The binder covers a largely helical surface of HVN35_01075, a UPF0235 protein from Methanobacteriaceae. One helix ends in a short loop, and a second helix lies alongside, presenting a mix of charged and nonpolar side chains. The binder is a nanobody, numbered sequentially along its chain. All structures and outcomes here are computed rather than measured, and real binding may differ.

Target sequence: MNRVQSTAKGITVNIEVSPNSSKFQITGYNQWRQTLEVKIKAPPSKGKANKEIMKEFSKLTGYETEIVSGHKSRRKTLRINGITEQSFVNILKKLKIDL

Starting nanobody: QVQLVESGGGLVQAGGSLRLSCAVSGRTSSIIALGWFRQAPGKEREFVATILAAIDLPLYADSVKGRFTISRDTAKNMVFLQMNSLKIEDTALYYCAVVTNTRGLNPPRAESYDYWGQGTQVTVSS

Predicted structure:
Amino acid sequence: MNRVQSTAKGITVNIEVSPNSSKFQITGYNQWRQTLEVKIKAPPSKGKANKEIMKEFSKLTGYETEIVSGHKSRRKTLRINGITEQSFVNILKKLKIDL
Amino acid sequence: QVQLVESGGGLVQAGGSLRLSCAVSGRTSSIIALGWFRQAPGKEREFVATILAAIDLPLYADSVKGRFTISRDTAKNMVFLQMNSLKIEDTALYYCAVVTNTRGLNPPRAESYDYWGQGTQVTVSS
């Protein structure tokens, strides 16, 4: 998918983070920015937010997730290692999110 | 600290069916994925199926797709493998395993699984 890039090691996806929420949640996809909208529980502290994002995306997808850019920004690029684009799209569909 | 006990293995004729069960106990809240692997004599341990705990999404090896179904009963902490249309090459020791750690996580890879059962034998005869 154009909004999700296949790589030799999996996929990358752009996200936009809203901190200080009551729960971790992928809430939608912004067509203009081409980002997944993500609410997280952690405060905007760079260490805590990034740790939660990597842990929660890994748990959700079953594949190890890394932040590859935007470590100090609310807009981040994730790499999800080993997953196929089709599998990631299917996960998002199960969450009622269309890219 | 997760314990796994497989059951349901046995001898079955080709074309037949078996259902494997895995009872899971201990710290089950940390489980990320639950899977089945198999090992035939003289071969490496082979991925069969896994299910993601968060969303109950299954993933299958190509060799079993359409014939095997992984499922779970979360209330009873059970994982199942329904095996239909069994073939002689499905003969193996079948292991239940779980992932509790996100580091290097890749569910088709055995190295991602940090707790294993002792296995249950499935033998498919002609």
């Amino acid at each position: 998918m154009n909004r999700v890039q296949s790589t030799a090691k999996g996929i990358t996806v752009n996200i936009e983070v809203s901190p200080n929420s009551s729960k971790f949640q992928i809430t939608g996809y912004n067509q203009w920015r081409q980002t997944l909208e993500v609410k997280i529980k952690a405060p905007p502290s760079k260490g805590k937010a990034n740790k939660e994002i990597m842990k929660e995306f890994s748990k959700l997808t079953g594949y190890e997730t890394e932040i590859v850019s935007g470590h100090k920004s609310r807009r981040k690029t994730l790499r999800i290692n080993g997953i196929t684009e089709q599998s990631f799209v299917n996960i998002l569909k199960k969450l009622k999110i269309d890219l | 600290q997760v314990q796994l006990v497989e059951s349901g293995g046995g001898l079955v004729q080709a074309g037949g069916s078996l259902r494997l069960s895995c009872a899971v106990s201990g710290r089950t809240s940390s489980i990320i994925a639950l899977g089945w692997f198999r090992q035939a004599p003289g071969k490496e341990r082979e991925f069969v199926a896994t299910i993601l705990a968060a969303i109950d999404l299954p993933l299958y090896a190509d060799s079993v797709k359409g014939r095997f179904t992984i499922s779970r009963d979360t209330a009873k902490n059970m994982v199942f493998l329904q095996m239909n249309s069994l073939k002689i090459e499905d003969t193996a020791l079948y292991y239940c395993a779980v992932v509790t750690n996100t580091r290097g996580l890749n569910p088709p890879r055995a190295e991602s699984y940090d707790y294993w059962g002792q296995g249950t034998q499935v033998t498919v005869s002609s």

At the outset, the nanobody's CDR3 loop lies along the target's Ser58, Gly62, Tyr63 and Glu64. CDR2 reaches the target's Thr61, Gly62, Ile91 and Lys94, and CDR1 touches Lys59. Every replacement is made in the nanobody, on the current lead, meaning the best design so far.

The first candidate changes leucine 59 to valine in CDR2 and threonine 102 to arginine in CDR3, which seems to hurt predicted binding badly. The leucine only grazes the target's Tyr63, while the threonine rests on Ser58. No reliable complex emerges. Arginine may be unwelcome near the target's lysines, but the two effects cannot be separated.

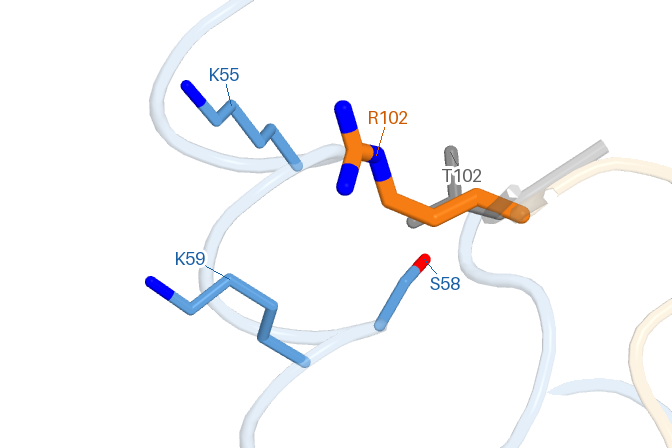
Threonine 102 to arginine near the target's Lys55, Ser58 and Lys59, with the old side chain gray, the new one orange and target residues blue. Dashes in these pictures mark polar contacts in a single prediction; the text goes by what most predictions agree on, which may be fewer bonds.

With isoleucine 32 to lysine in CDR1 and proline 108 to serine in CDR3, the modelled complex weakens sharply. The original residues lie against the target's Lys59 and Tyr63, respectively. The candidate cannot be placed with confidence, though setting one lysine beside another plausibly brings repulsion.

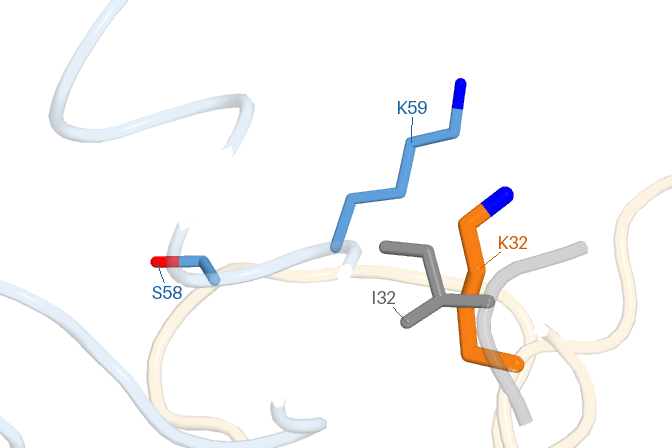
Isoleucine 32 to lysine beside the target's Ser58 and Lys59.

Changing alanine 54 to arginine in CDR2 and aspartate 114 to asparagine in CDR3 improves predicted engagement. Where alanine hardly reaches the target's Lys59, arginine forms a salt bridge with Glu56, though it also nears the positive charge of Lys59. Position 114 has no lasting contact either way, so the bridge is the likelier explanation. Both replacements enter the current lead.

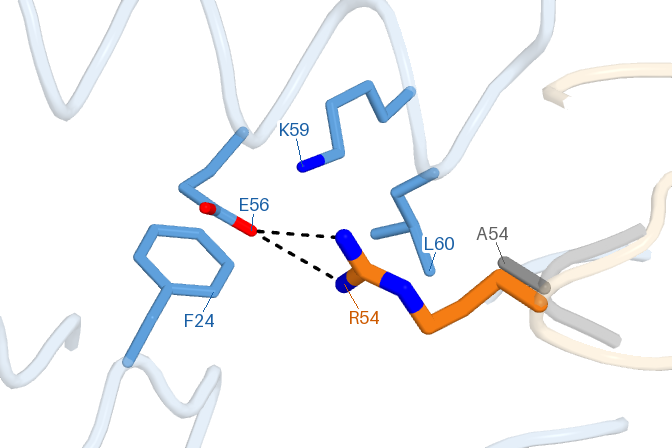
Alanine 54 to arginine among the target's Phe24, Glu56, Lys59 and Leu60.

A candidate carrying arginine 103 to proline and asparagine 106 to phenylalanine, both in CDR3, is predicted to be far looser than the current lead. The arginine brushes the target's Glu64, and the asparagine sits on Tyr63. No dependable structure results; proline's constrained backbone or phenylalanine's bulk could each disturb the loop.

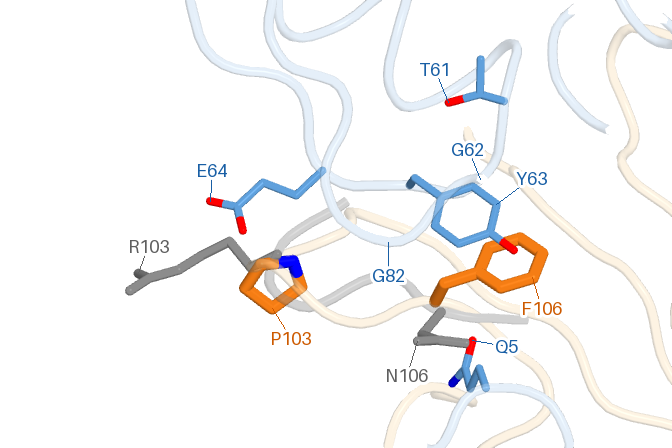
Arginine 103 to proline and asparagine 106 to phenylalanine near the target's Gly62, Tyr63 and Glu64.

Asparagine 106 to aspartate, on its own, seems to hurt predicted binding. Close contact with the target's Tyr63 fades to a light touch on Gly62 and Tyr63. The two side chains are nearly the same shape, suggesting that this spot prefers a neutral amide to a negative charge.

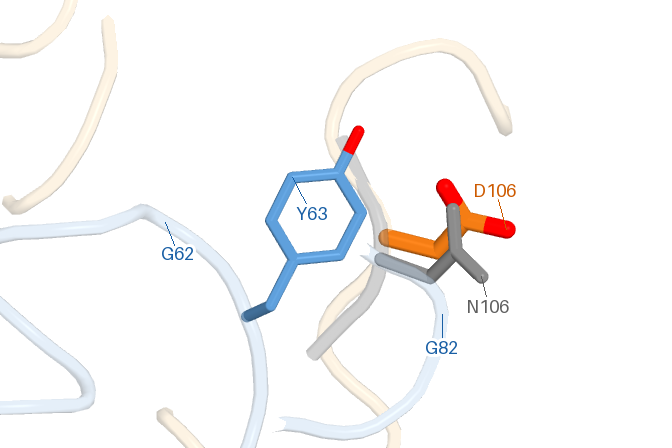
Asparagine 106 to aspartate near the target's Gly62, Tyr63 and Gly82.

After isoleucine 55 to histidine in CDR2 and threonine 102 to proline, the computed complex weakens greatly and has no trustworthy arrangement. The isoleucine lies against the target's Ile91 and Lys94, where a polar ring may fit poorly. Proline could equally distort CDR3 where the threonine meets the target's Ser58.

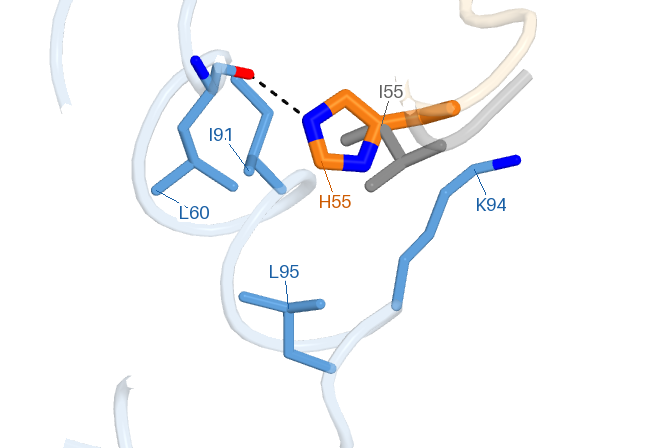
Isoleucine 55 to histidine among the target's Leu60, Ile91, Lys94 and Leu95.

For isoleucine 55 to leucine with glycine 104 to asparagine in CDR3, predicted engagement is much reduced, and the nanobody's placement is uncertain. Leucine keeps the nonpolar character facing the target's Ile91 and Lys94 but branches differently. The glycine makes a backbone hydrogen bond to the target's Glu64, perhaps in a conformation that asparagine disturbs. Either could be responsible.

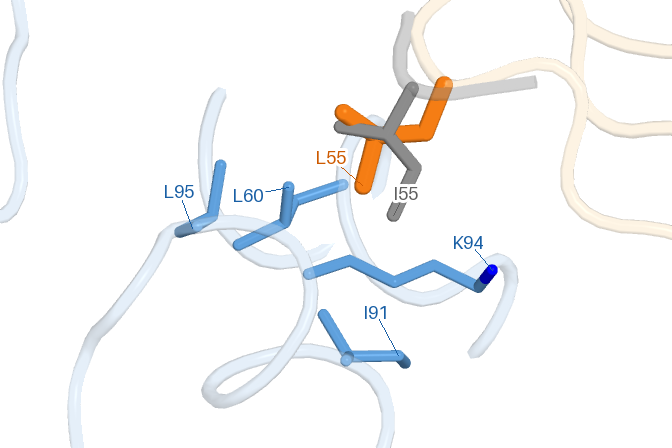
Isoleucine 55 to leucine among the target's Leu60, Ile91, Lys94 and Leu95.

Arginine 54 to glutamate with glycine 104 to arginine is probably looser than the current lead, by prediction. The glutamate touches the target's Leu60, but the salt bridge to Glu56 gives way to two neighboring negative charges. The new arginine only skims the target's Glu64, without glycine's hydrogen bond. Both losses may contribute.

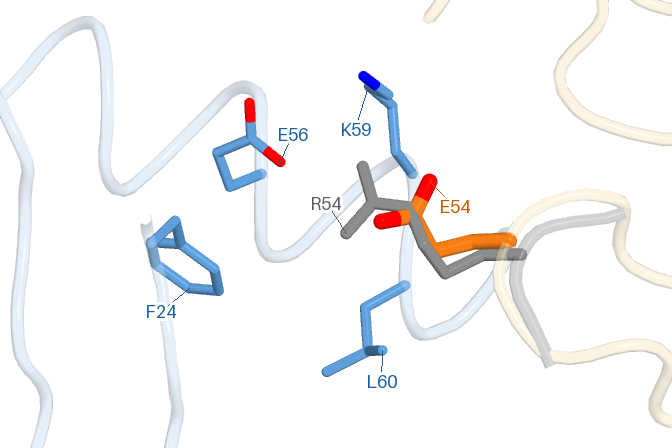
Arginine 54 to glutamate among the target's Phe24, Glu56, Lys59 and Leu60.

Proline 108 to glycine seems to help predicted binding greatly. Proline rests on the target's Tyr63, whereas glycine makes no persistent contact, so the contacts do not explain the gain. Perhaps a freer backbone lets CDR3 settle more comfortably. This candidate becomes the current lead.

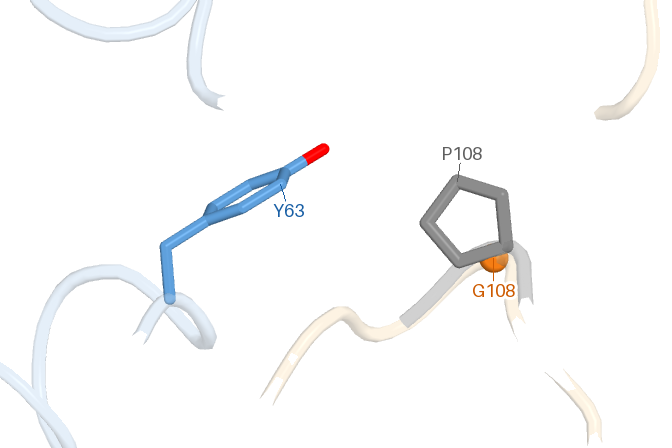
Proline 108 to glycine beside the target's Tyr63.

With leucine 52 to isoleucine in CDR2 and leucine 105 to arginine in CDR3, the modelled complex weakens severely, leaving no credible placement. The nanobody's Leu52 touches the target's Thr61. Its Leu105 nestles against the target's Ser58, Gly62, Tyr63 and Glu64 and shares a backbone hydrogen bond with Glu64. A long, charged side chain may not suit such enclosed surroundings.

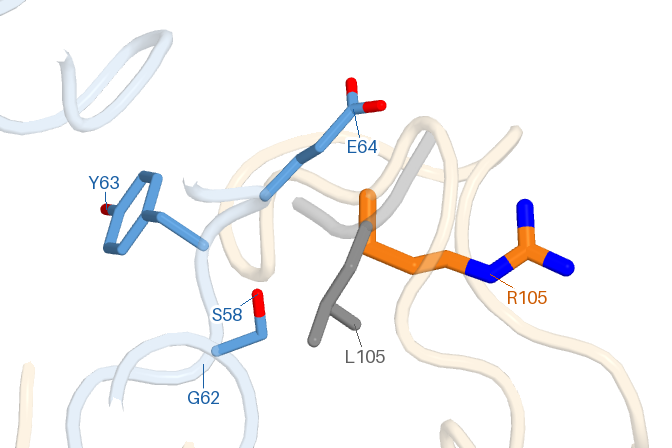
Leucine 105 to arginine among the target's Ser58, Gly62, Tyr63 and Glu64.

The effect of leucine 105 to tyrosine alone is a large drop in predicted engagement. Again no reliable structure forms, and this time one replacement accounts for it. The space leucine fills between the target's Ser58 and Glu64 seems ill suited to a rigid aromatic ring.

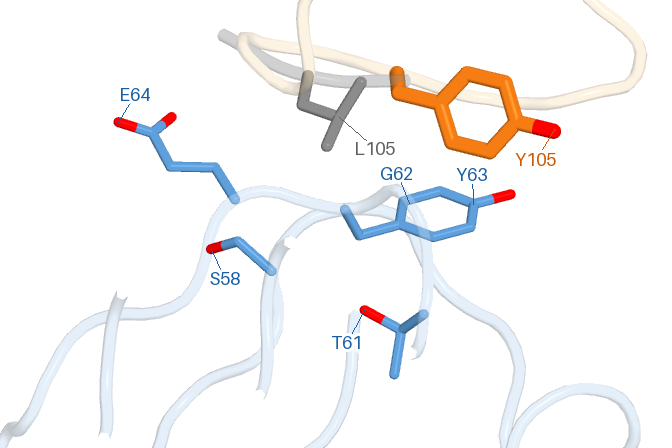
Leucine 105 to tyrosine among the target's Ser58, Thr61, Gly62, Tyr63 and Glu64.

Leucine 52 to isoleucine with proline 107 to arginine in CDR3 is expected to be tighter than the current lead. Isoleucine keeps the target's Thr61 and adds the nonpolar Leu60 and Ile91. Arginine retains proline's contacts with the target's Gly62 and Tyr63 and gains a backbone hydrogen bond to Gly62, plausibly through the amide hydrogen that proline lacks. The nanobody's Arg54 and Leu57 also settle against the target's Lys59 and Asn90, respectively.

Both replacements are carried forward, though their shares of the gain are unknown. Since isoleucine is accommodated here, arginine at 105 is the likelier cause of the earlier loss.

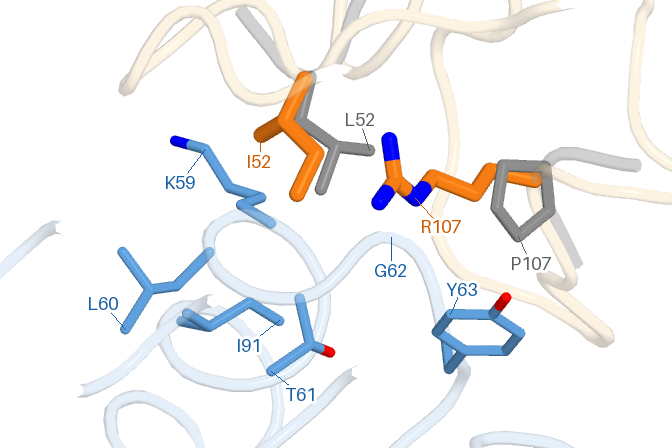
Leucine 52 to isoleucine and proline 107 to arginine near the target's Leu60, Thr61, Gly62, Tyr63 and Ile91.

Isoleucine 32 to tryptophan with glycine 104 to arginine seems to hurt predicted binding badly, and no convincing complex appears. Tryptophan may crowd the target's Lys59, where isoleucine rests. Arginine may again cost the hydrogen bond to the target's Glu64, so neither can be singled out.

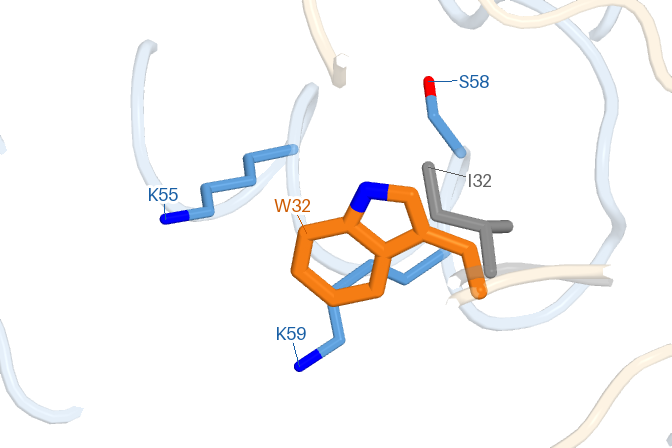
Isoleucine 32 to tryptophan near the target's Lys55, Ser58 and Lys59.

Following arginine 103 to alanine and asparagine 106 to leucine, the computed complex weakens. Alanine grazes the target's Glu64 as arginine does, and leucine still rests on Tyr63. However, the nanobody's Leu105 loses touch with the target's Ser58, suggesting that one or both replacements shift the loop.

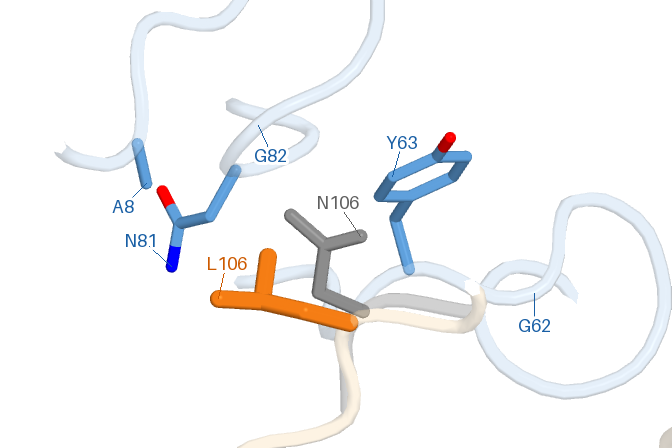
Asparagine 106 to leucine near the target's Gly62, Tyr63, Asn81 and Gly82.

With leucine 105 to phenylalanine, predicted engagement falls steeply. The ring keeps the backbone bond to the target's Glu64 and touches Ser58 and Gly62, but no longer packs against Tyr63 or Glu64. CDR2 changes too: Ile55 gains contact with the target's Leu60 and a backbone hydrogen bond to Lys94, while Ile52, Arg54 and Leu57 lose their packing against the target's Ile91, Lys59 and Asn90. The larger side chain apparently repositions the nanobody.

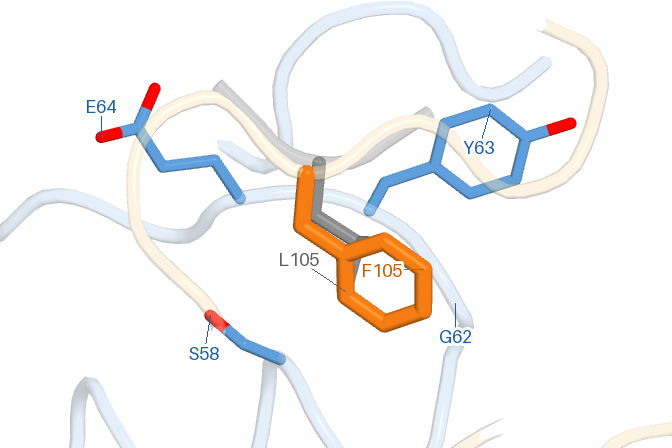
Leucine 105 to phenylalanine among the target's Ser58, Gly62, Tyr63 and Glu64.

Asparagine 106 to phenylalanine, now by itself, is predicted to be much looser than the current lead. The ring touches the target's Gly82 as well as Tyr63. In CDR2, Ile55 makes the same new contacts as in the previous candidate, Leu57 trades the target's Asn90 for Lys94, and Ile52 loses the target's Ile91. Added contact seems not to compensate for a disturbed fit.

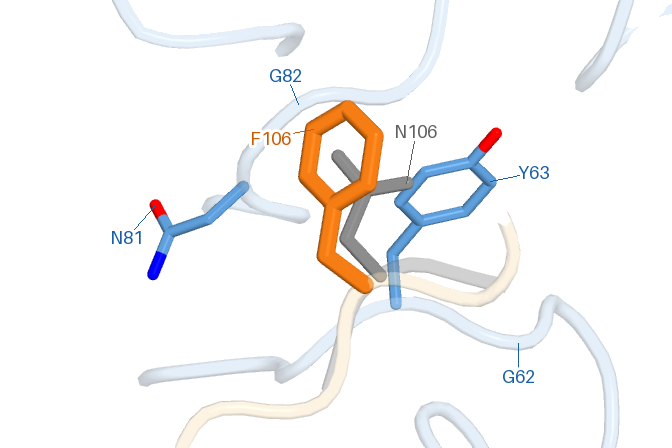
Asparagine 106 to phenylalanine near the target's Gly62, Tyr63, Asn81 and Gly82.

Arginine 54 to tryptophan with arginine 107 to histidine seems to hurt predicted binding severely, and the candidate finds no dependable position. Tryptophan cannot form the salt bridge to the target's Glu56. Histidine could in principle keep the backbone bond to the target's Gly62, but its own effect is unresolved.

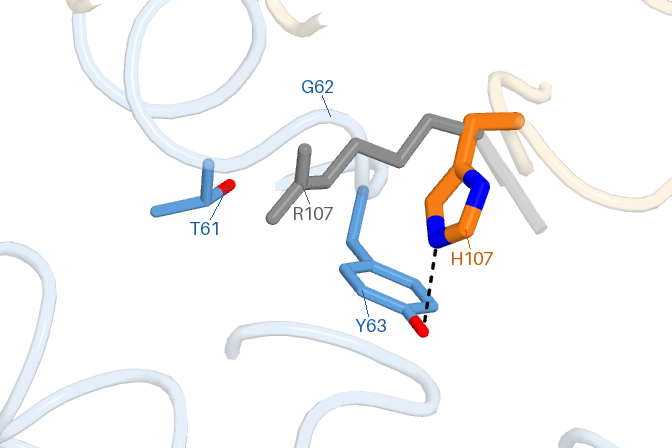
Arginine 107 to histidine near the target's Thr61, Gly62 and Tyr63.

The best design overall therefore carries leucine 52 to isoleucine, alanine 54 to arginine, proline 107 to arginine, proline 108 to glycine and aspartate 114 to asparagine. Its interface is modelled with confidence, and its predicted binding is far better than the starting nanobody's.

Final nanobody: QVQLVESGGGLVQAGGSLRLSCAVSGRTSSIIALGWFRQAPGKEREFVATIIARIDLPLYADSVKGRFTISRDTAKNMVFLQMNSLKIEDTALYYCAVVTNTRGLNRGRAESYNYWGQGTQVTVSS

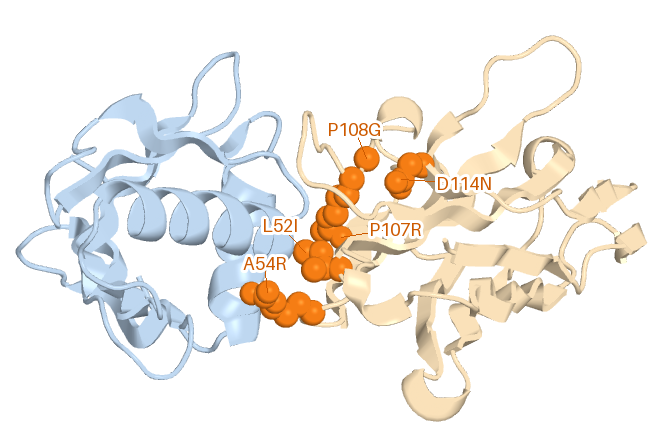
The final complex, with the target pale blue, the nanobody pale orange and side chains that differ from the start as orange spheres.

Against this target, the predictions favor a CDR3 that follows the stretch from Ser58 to Glu64 closely, with backbone hydrogen bonds from nanobody positions 104, 105 and 107. The clearest preferences are leucine at 105, neutral asparagine at 106 and flexible glycine at 108. Aromatic rings at 105 or 106 and a negative charge at 106 are best avoided.

Paired replacements give less certain guidance. They favor a positive side chain at nanobody position 54, facing the target's Glu56, and arginine in place of proline at 107. They also support isoleucines at 52 and 55, which join Leu57 around the target's Ile91, and keeping the nanobody's Ile32, Thr102 and Gly104. Throughout, the predictions favor side chains that fit the existing space over bulk that unsettles neighboring contacts.